The target is a Chloroflexota protein containing a Phage-Barnase-EndoU-ColicinE5/D-RelE like nuclease 3 domain.

Target sequence, possibly a single domain of that protein: MEAKPRYYVNDLANLTEPHHVLLIGSICPEWVAGIADLTADNLELVLTQPRLQYIRSKADGRIRFLDLALQAVLDPDEVHRNRHPNNAIFYKRLGPRGYLKVVVWLQREKTDRQHSIGDFYPRDAVRVERARGAMLVWRKA

Starting minibinder: MKSIYDKDKGISLTTFLGILEFLGDDENLEKLAEEIAKKFRVNLSPEDLKEVKKVIKELEKELKKR

A model of the two together, with the target as the first chain:
Amino acid sequence: MEAKPRYYVNDLANLTEPHHVLLIGSICPEWVAGIADLTADNLELVLTQPRLQYIRSKADGRIRFLDLALQAVLDPDEVHRNRHPNNAIFYKRLGPRGYLKVVVWLQREKTDRQHSIGDFYPRDAVRVERARGAMLVWRKA
Amino acid sequence: MKSIYDKDKGISLTTFLGILEFLGDDENLEKLAEEIAKKFRVNLSPEDLKEVKKVIKELEKELKKR
């Protein structure tokens, strides 16, 4: 069966079918300029139903960070690249010893798909800080 | 279509407790909880505050075992 076109829902409770997306907001191009050059008509960031289902399935209970992950991608403290050229890693500081890591999948080419959250979970600050030398692309002043 | 999500919206009790549990090997858990609650605008009912105090006591007890 061919994939249905994406359908926007207005509430997390309605994110129930594989083609549903929840619009989070727009990615700020400046935050990811070191990874990809986004155009004004390709800024939408969503949470898809399959990724919500995947995150809910994780035994470590990372789903409990969902509402913070949604905030973090709209107000990050820093953004890193990684080995995958389509990934932008958004970090939100939790406190002296930790960050929330949010993996965002970028759509570099014009497509019928938006940027999307791939995963999120907390990360020790030491790991994030050690990665800066190689991976940092944007950090809040 | 405008975003339905507000970056200034507070976080849930569940998320707040998750943060505390992740960071909870600090010696000053009550101060840490106050800082997190202010930073992320946590919406806590009186019943939620009872749960927070219970979790803080459990975390403090685990720290003393170390």

All structures and binding effects here are predictions from computer-generated models, not measurements.

## Trial 1: E21N and F40L

The template, meaning the best design so far, is at first the starting binder. E21N replaces a first-helix glutamate that forms a salt bridge with target Arg64, and F40L replaces a second-helix phenylalanine resting on target Leu68, Lys92 and Leu94. Predicted binding by this variant trails far behind that of the template.

The variant has no reliable placement on the target. Asparagine lacks the charge for a salt bridge and leucine offers less surface than an aromatic ring, so either substitution could be responsible.

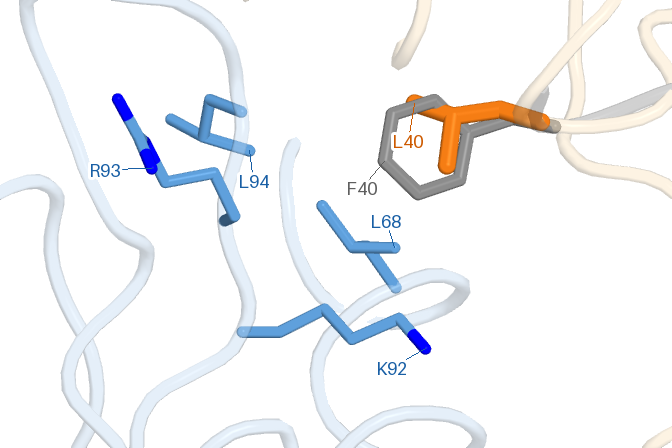
F40L is shown near target Leu68, Lys92 and Leu94, with the old side chain in gray, the new one in orange and target residues in blue. These views use one predicted model apiece and draw its polar contacts as dashes; some don't hold up in repeat predictions, and the text doesn't count them.

## Trial 2: F22L and F40E

F22L changes a first-helix residue that lies against target Pro122 and Arg123, while F40E puts an acid in place of the ring contacting target Leu68, Lys92 and Leu94. Bearing these substitutions, the binder is predicted to bind much less strongly.

How it would dock is uncertain. Both phenylalanines are gone, and a charged group between leucines is probably costly, but the two effects cannot be separated.

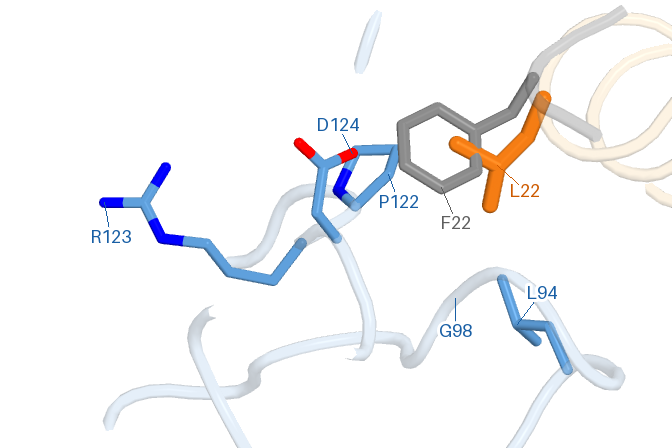
F22L is shown with target Leu94, Pro122 and Arg123.

## Trial 3: F22D

Here the only substitution is at binder Phe22, the partner of target Pro122 and Arg123. If F22D is applied, predicted binding drops steeply.

No dependable complex emerges. An acid might seem a natural match for Arg123, but proline rings and the long stems of arginines also make good surfaces for aromatic packing. Short, charged aspartate probably cannot cover them.

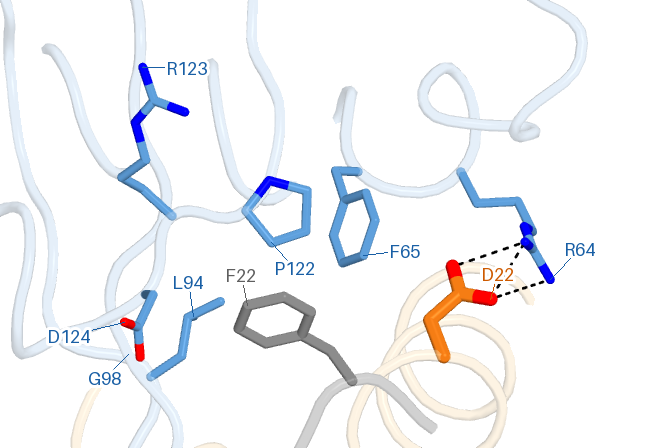
F22D is shown among target Phe65, Leu94, Pro122 and Arg123.

## Trial 4: I4H, Y5N and G18V

In the binder's N-terminal loop, Ile4 contacts target Asn10 and Leu22, and Tyr5 contacts target Leu70. In its first helix, Gly18 only grazes target Arg64 and Phe65. The predicted effect of I4H, Y5N and G18V on affinity is severely detrimental.

The binder's position can no longer be assigned with confidence. The loop becomes more polar, and a branched valine may crowd the space beside the helix. Any of these could contribute.

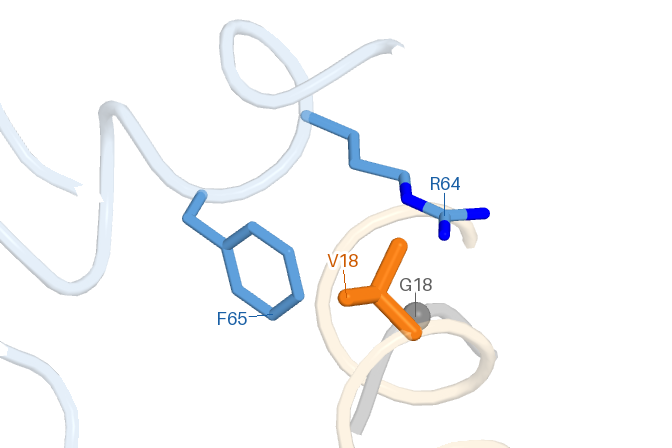
G18V is shown beside target Arg64 and Phe65, with the variant laid onto the template's pose.

## Trial 5: I11R, F22N and D25Y

Binder Ile11 sits against target Asp67 and Leu68, binder Phe22 against target Pro122 and Arg123, and binder Asp25 pairs with target Arg97. Modeling suggests that I11R, F22N and D25Y together greatly loosen binding.

Again there is no trustworthy arrangement to inspect. Hydrophobic side chains become polar and a salt-bridging charge disappears, leaving several plausible causes.

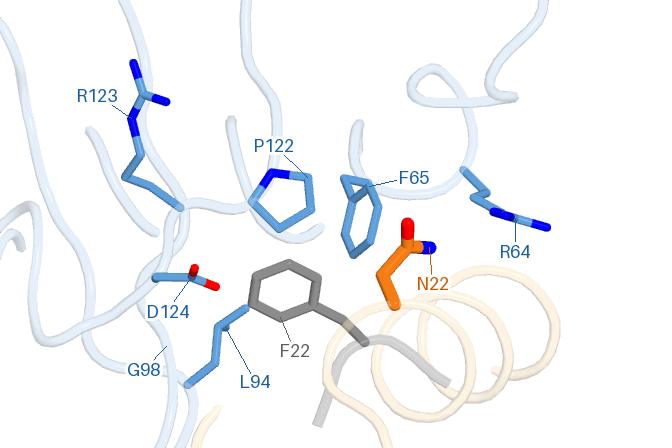
F22N is shown with target Phe65, Leu94, Pro122 and Arg123.

## Trial 6: L23M

Binder Leu23, late in the first helix, leans on target Leu94 and Arg97. L23M, compared with the template, is predicted to leave affinity about the same.

Methionine contacts target Gly95 instead. Elsewhere, binder Lys7 leaves target Leu74, and the backbone of binder Lys9 loses its hydrogen bond to target Gln71. A flexible hydrophobic side chain seems an adequate stand-in here, but with no clear gain the template keeps leucine.

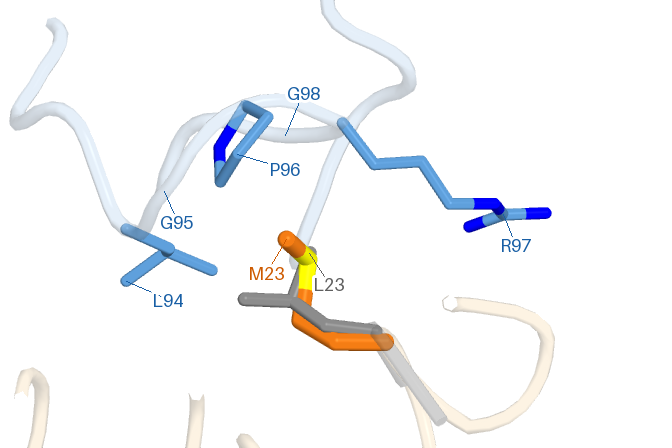
L23M is shown beside the target segment from Leu94 to Gly98.

## Trial 7: G18A

G18A adds a methyl group where binder Gly18 makes only glancing contact with target Arg64 and Phe65. Predicted binding by this variant surpasses that of the template.

Ala18 now packs against both residues, although binder Thr15 gives up its contact with Phe65. The methyl probably fills a small gap, and alanine also favors a helix more than glycine does. The poor result with valine in trial 4 would fit a tight space, though other substitutions accompanied it. G18A joins the template.

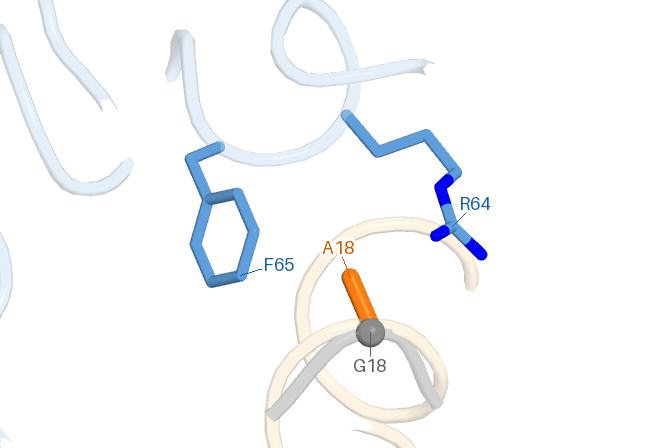
G18A is shown facing target Arg64 and Phe65.

## Trial 8: Y5V and T14D

In the updated template, binder Tyr5 lies against target Leu22, and binder Thr14 touches target Arg64. Bearing Y5V and T14D, the binder is predicted to bind more strongly.

Val5 nestles among target Ile24, Leu70 and Leu74, while Asp14 keeps the contact with Arg64 and adds a salt bridge. Binder Leu32 also gains a contact with target Pro96, and binder Lys39 a hydrogen bond to the backbone of target Arg93, though a few loop contacts lapse. Both the compact hydrophobic residue and the complementary charge make chemical sense, and neither can take sole credit. Both are carried forward.

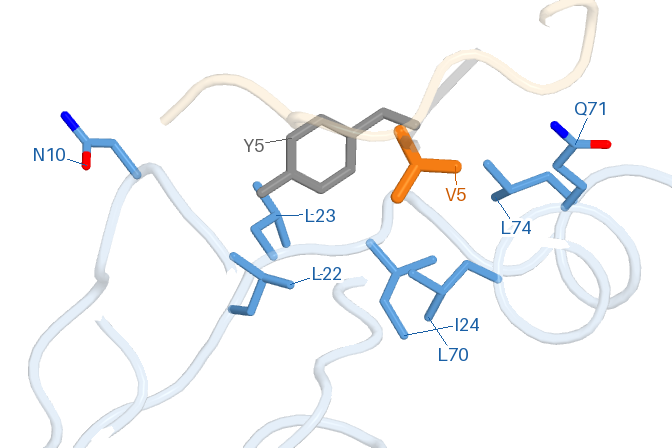
Y5V is shown with target Leu22, Ile24, Leu70 and Leu74.

## Trial 9: F22N

This substitution, part of trial 5, now appears alone at the binder ring that covers target Pro122 and Arg123. If F22N is applied, binding is expected to fall sharply.

Asn22 touches target Phe65 and Pro122 but no longer reaches Arg123. Binder Val5 also loses target Leu70, and binder Leu23 loses target Arg97. New contacts elsewhere do not compensate. Since neutral asparagine fares badly just as aspartate does, the missing ring is a likelier explanation than charge alone.

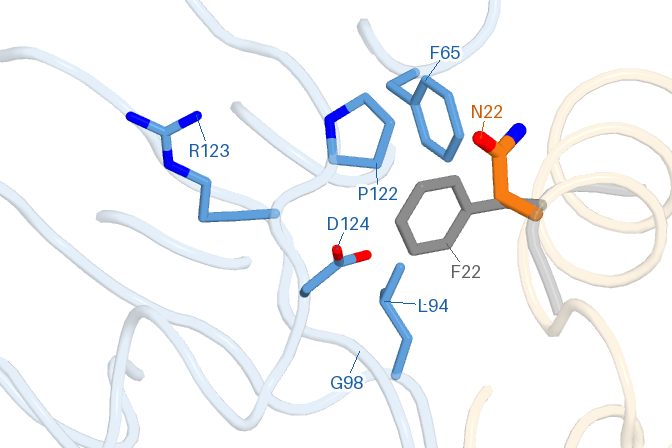
F22N is shown near target Phe65, Pro122 and Arg123.

## Trial 10: D26E

Binder Asp26, in the loop after the first helix, just brushes target Pro96 and Arg97. D26E lengthens it by a methylene group. Essentially no effect on affinity is expected.

Glu26 reaches Arg97, packing against it and forming a salt bridge. An exposed ion pair often gains little, because water solvates the separate charges well, and that may apply here. The template keeps aspartate.

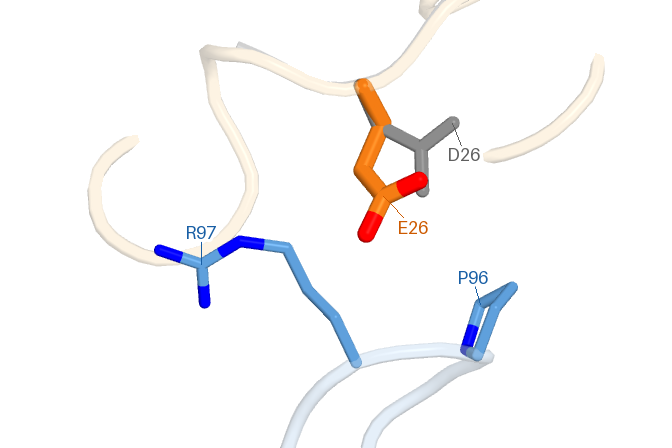
D26E is shown beside target Pro96 and Arg97.

## Trial 11: K9R and F40V

Binder Lys9 hydrogen-bonds through its backbone to target Gln71, and binder Phe40 packs with target Leu68, Lys92 and Leu94. Modeling suggests that K9R with F40V weakens binding drastically.

The variant finds no convincing binding position. Arginine keeps the charge and could in principle make the same backbone bond, so suspicion falls on the much smaller Val40, although it is not tested alone.

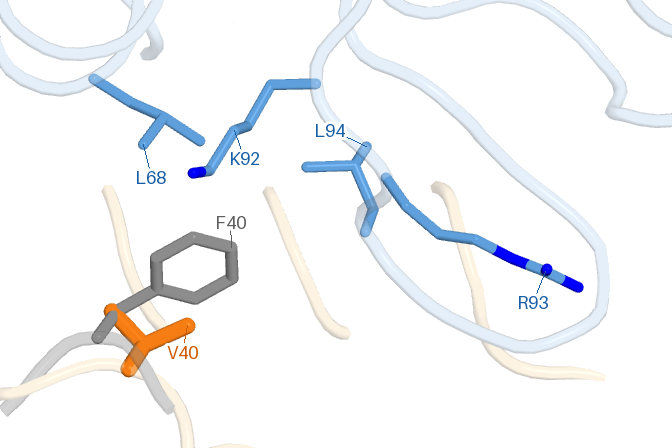
F40V is shown near target Leu68, Lys92 and Leu94, with the variant placed in the template's pose.

## Trial 12: M1Y, K2L and K9S

Binder Met1 rests on target Tyr8 and Leu23, binder Lys2 skims that same leucine, and the backbone of binder Lys9 bonds to target Gln71. M1Y, K2L and K9S, compared with the template, are predicted to reduce affinity.

Tyr1 makes no lasting contact, and Leu2 remains peripheral. Ser9 keeps the backbone bond and adds another to Gln71. The lost packing at the terminus may outweigh this gain, as may the loss of the binder's second-helix contacts with target Arg93 and Pro96.

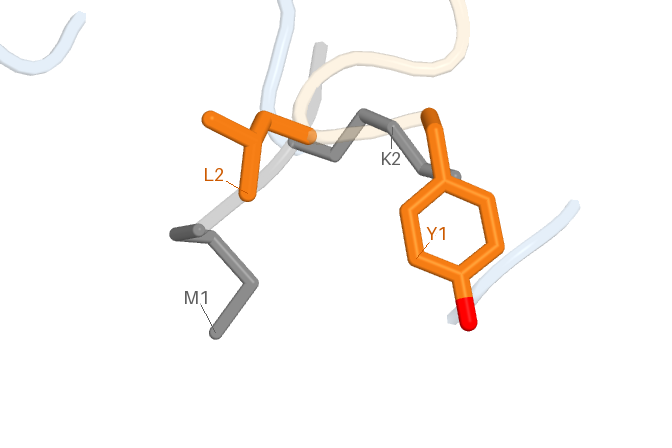
M1Y and K2L are shown with the old binder laid onto the new pose and no target residue near enough to draw.

## Trial 13: I11F and A18T

I11F enlarges the binder residue against target Asp67 and Leu68, and A18T enlarges the one against target Arg64 and Phe65. Predicted binding by this variant falls far short of the template's.

Its placement is too uncertain to reveal contacts, but crowding is plausible at either site. Threonine, like valine in trial 4, branches close to the backbone and may not fit where alanine does.

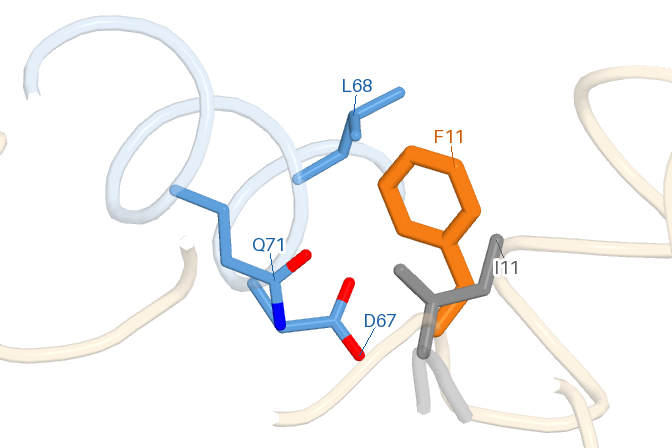
I11F is shown with target Asp67, Leu68 and Gln71, with the variant superimposed on the template's pose.

## Trial 14: V5S

Binder Val5 occupies the patch formed by target Ile24, Leu70 and Leu74. Bearing V5S, the binder is predicted to bind less strongly.

Ser5 hardly reaches Ile24 and Leu74 and loses Leu70. Its neighbors suffer too, with binder Ile4 leaving target Asn10 and binder Lys7 leaving Leu74. This single substitution supports the idea that hydrophobic packing at position 5 helps hold the loop against the target.

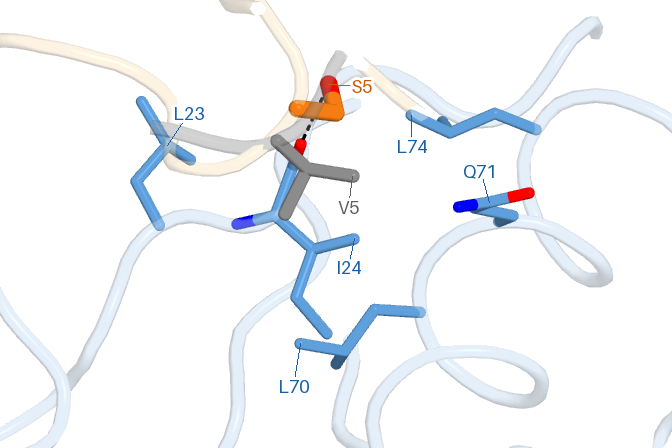
V5S is shown among target Ile24, Leu70 and Leu74.

## Trial 15: F22Q

F22Q puts a longer amide than asparagine in place of binder Phe22, which contacts target Pro122 and Arg123. If it is applied, predicted binding goes down by a wide margin.

Gln22 settles against target Phe65 and contacts neither original partner. Extra length evidently does not replace a broad, flat, nonpolar surface.

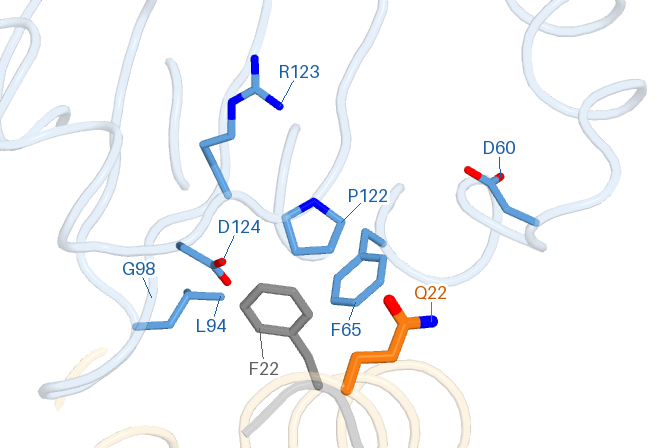
F22Q is shown with target Phe65, Pro122 and Arg123.

## Trial 16: V5Y, K7F and D14E

V5Y restores tyrosine where binder Val5 meets target Ile24, Leu70 and Leu74. K7F replaces a lysine lying on Leu74, and D14E lengthens the acid paired with target Arg64. The expected effect on affinity is detrimental.

Tyr5 retains only Leu70, Phe7 still lies on Leu74, and Glu14 touches Arg64 without a salt bridge. The interactions gained in trial 8 are largely undone, which probably explains the decline. Glutamate keeps the charge, so reach and geometry seem to matter at position 14.

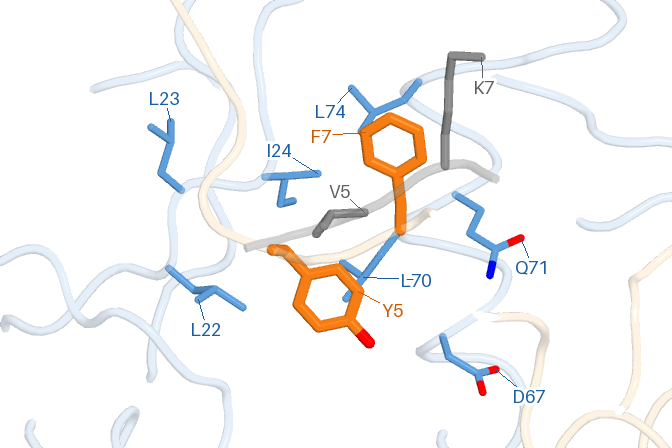
V5Y and K7F are shown with target Ile24, Leu70, Gln71 and Leu74.

## Trial 17: M1Q, I4Q and E58K

Binder Met1 contacts target Tyr8 and Leu23, and binder Ile4 contacts target Asn10, Asp11 and Leu22. Binder Glu58, in the third helix, has no persistent target partner. The modeled complex suggests that M1Q, I4Q and E58K together tighten binding.

Gln1 keeps Tyr8. Gln4 keeps Asn10 and Leu22, and its backbone hydrogen-bonds to the backbone of target Leu23, in a strand. That bond may secure the loop, though it also appears with isoleucine in trial 9 and so does not require glutamine. Lys58 remains off the interface, and contacts reveal no role for it. All three substitutions enter the template, with their individual contributions unresolved.

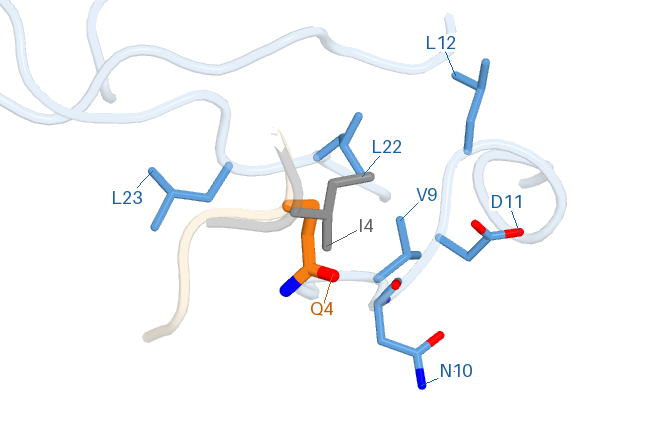
I4Q is shown beside target Asn10, Asp11, Leu22 and Leu23.

## Trial 18: S3Y, D6E and L23K

Binder Ser3 hydrogen-bonds to the backbone of target Ile24, the backbone of binder Asp6 bonds to target Gln71, and binder Leu23 contacts target Leu94 and Arg97. S3Y, D6E and L23K, compared with the template, are predicted to reduce affinity greatly.

Both hydrogen bonds disappear. Tyr3 takes over target Asn10 and Leu22 from binder Gln4, while binder Lys2 replaces Gln1 on target Tyr8 and pairs with target Glu44. The loop appears to have shifted along the target. Binder Lys23 scarcely meets Arg97, perhaps because like charges repel, so either region could account for the loss.

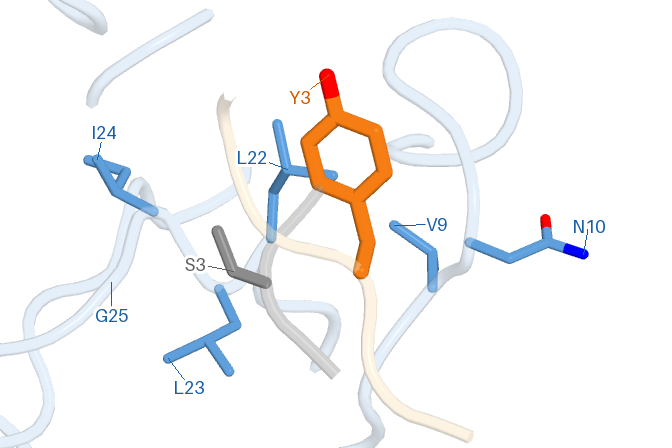
S3Y is shown with target Asn10, Leu22 and Ile24.

## Trial 19: K7M, L32F and F40L

Binder Lys7 lies on target Leu74, binder Leu32 on target Pro96, and binder Phe40 on target Leu68, Lys92 and Leu94. Predicted binding by the variant with K7M, L32F and F40L lags far behind that of the template.

Met7 contacts target Gln71 as well as Leu74, but Phe32 has no stable partner and Leu40 only grazes Leu68. Binder Phe22 also loses its hold on target Arg97 and Arg123. Weaker packing by the second helix probably unsettles the first, though F40L cannot be separated from its companions.

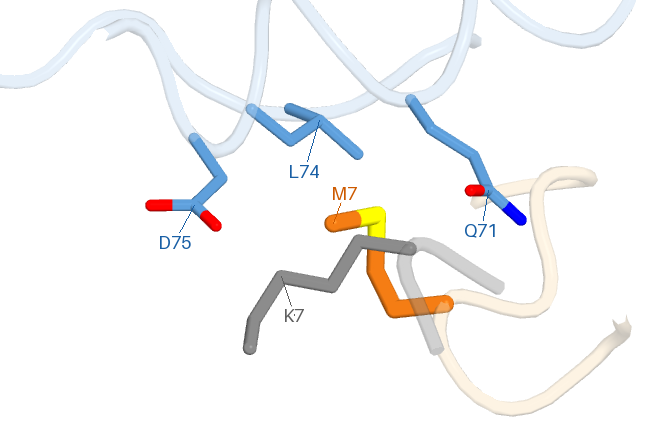
K7M is shown near target Gln71, Leu74 and Asp75.

## The resulting design

The best design comes from trial 17 and carries M1Q, I4Q, Y5V, T14D, G18A and E58K. It is predicted to bind far better than the starting binder, and its interface is modeled with confidence.

Final sequence: QKSQVDKDKGISLDTFLAILEFLGDDENLEKLAEEIAKKFRVNLSPEDLKEVKKVIKKLEKELKKR

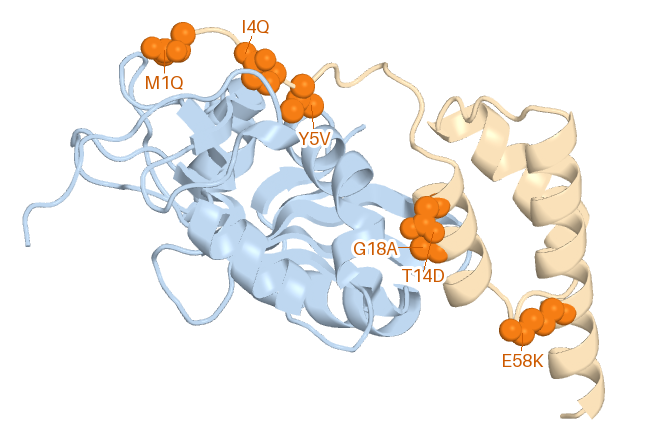
The final complex is shown with the target in pale blue, the binder in pale orange and the side chains that differ from the start as orange spheres.

## What this target wants

The predictions favor phenylalanine at binder position 22, against target Pro122 and Arg123, and at position 40, against target Leu68, Lys92 and Leu94. The evidence is firmest at 22, where single polar replacements are very costly. Every variant lacking Phe40 also fares very poorly, but each carries other substitutions.

Along the first helix, the models favor alanine at 18, facing target Arg64 and Phe65, and acids at 14 and 21 that pair with Arg64, with aspartate apparently preferred at 14. Leucine or methionine suits position 23. Binder Ile19 packs on target Phe65 and Leu94, and binder Ser12 and Thr15 hydrogen-bond to target Asp67, although these three are never varied.

In the N-terminal loop, the predictions favor a compact hydrophobic residue at 5 for target Ile24, Leu70 and Leu74. The best design also has isoleucine at 11, against target Asp67 and Leu68, and hydrogen bonds from binder Ser3 and Gln4 to the backbone of the target strand.

The predictions argue against polar residues at 5 and 22 and, more tentatively, against bulky residues at 3 and 11, branched ones at 18, lysine at 23 and smaller ones at 40. An added peripheral salt bridge, such as that from binder position 26 to target Arg97, brings no clear predicted benefit.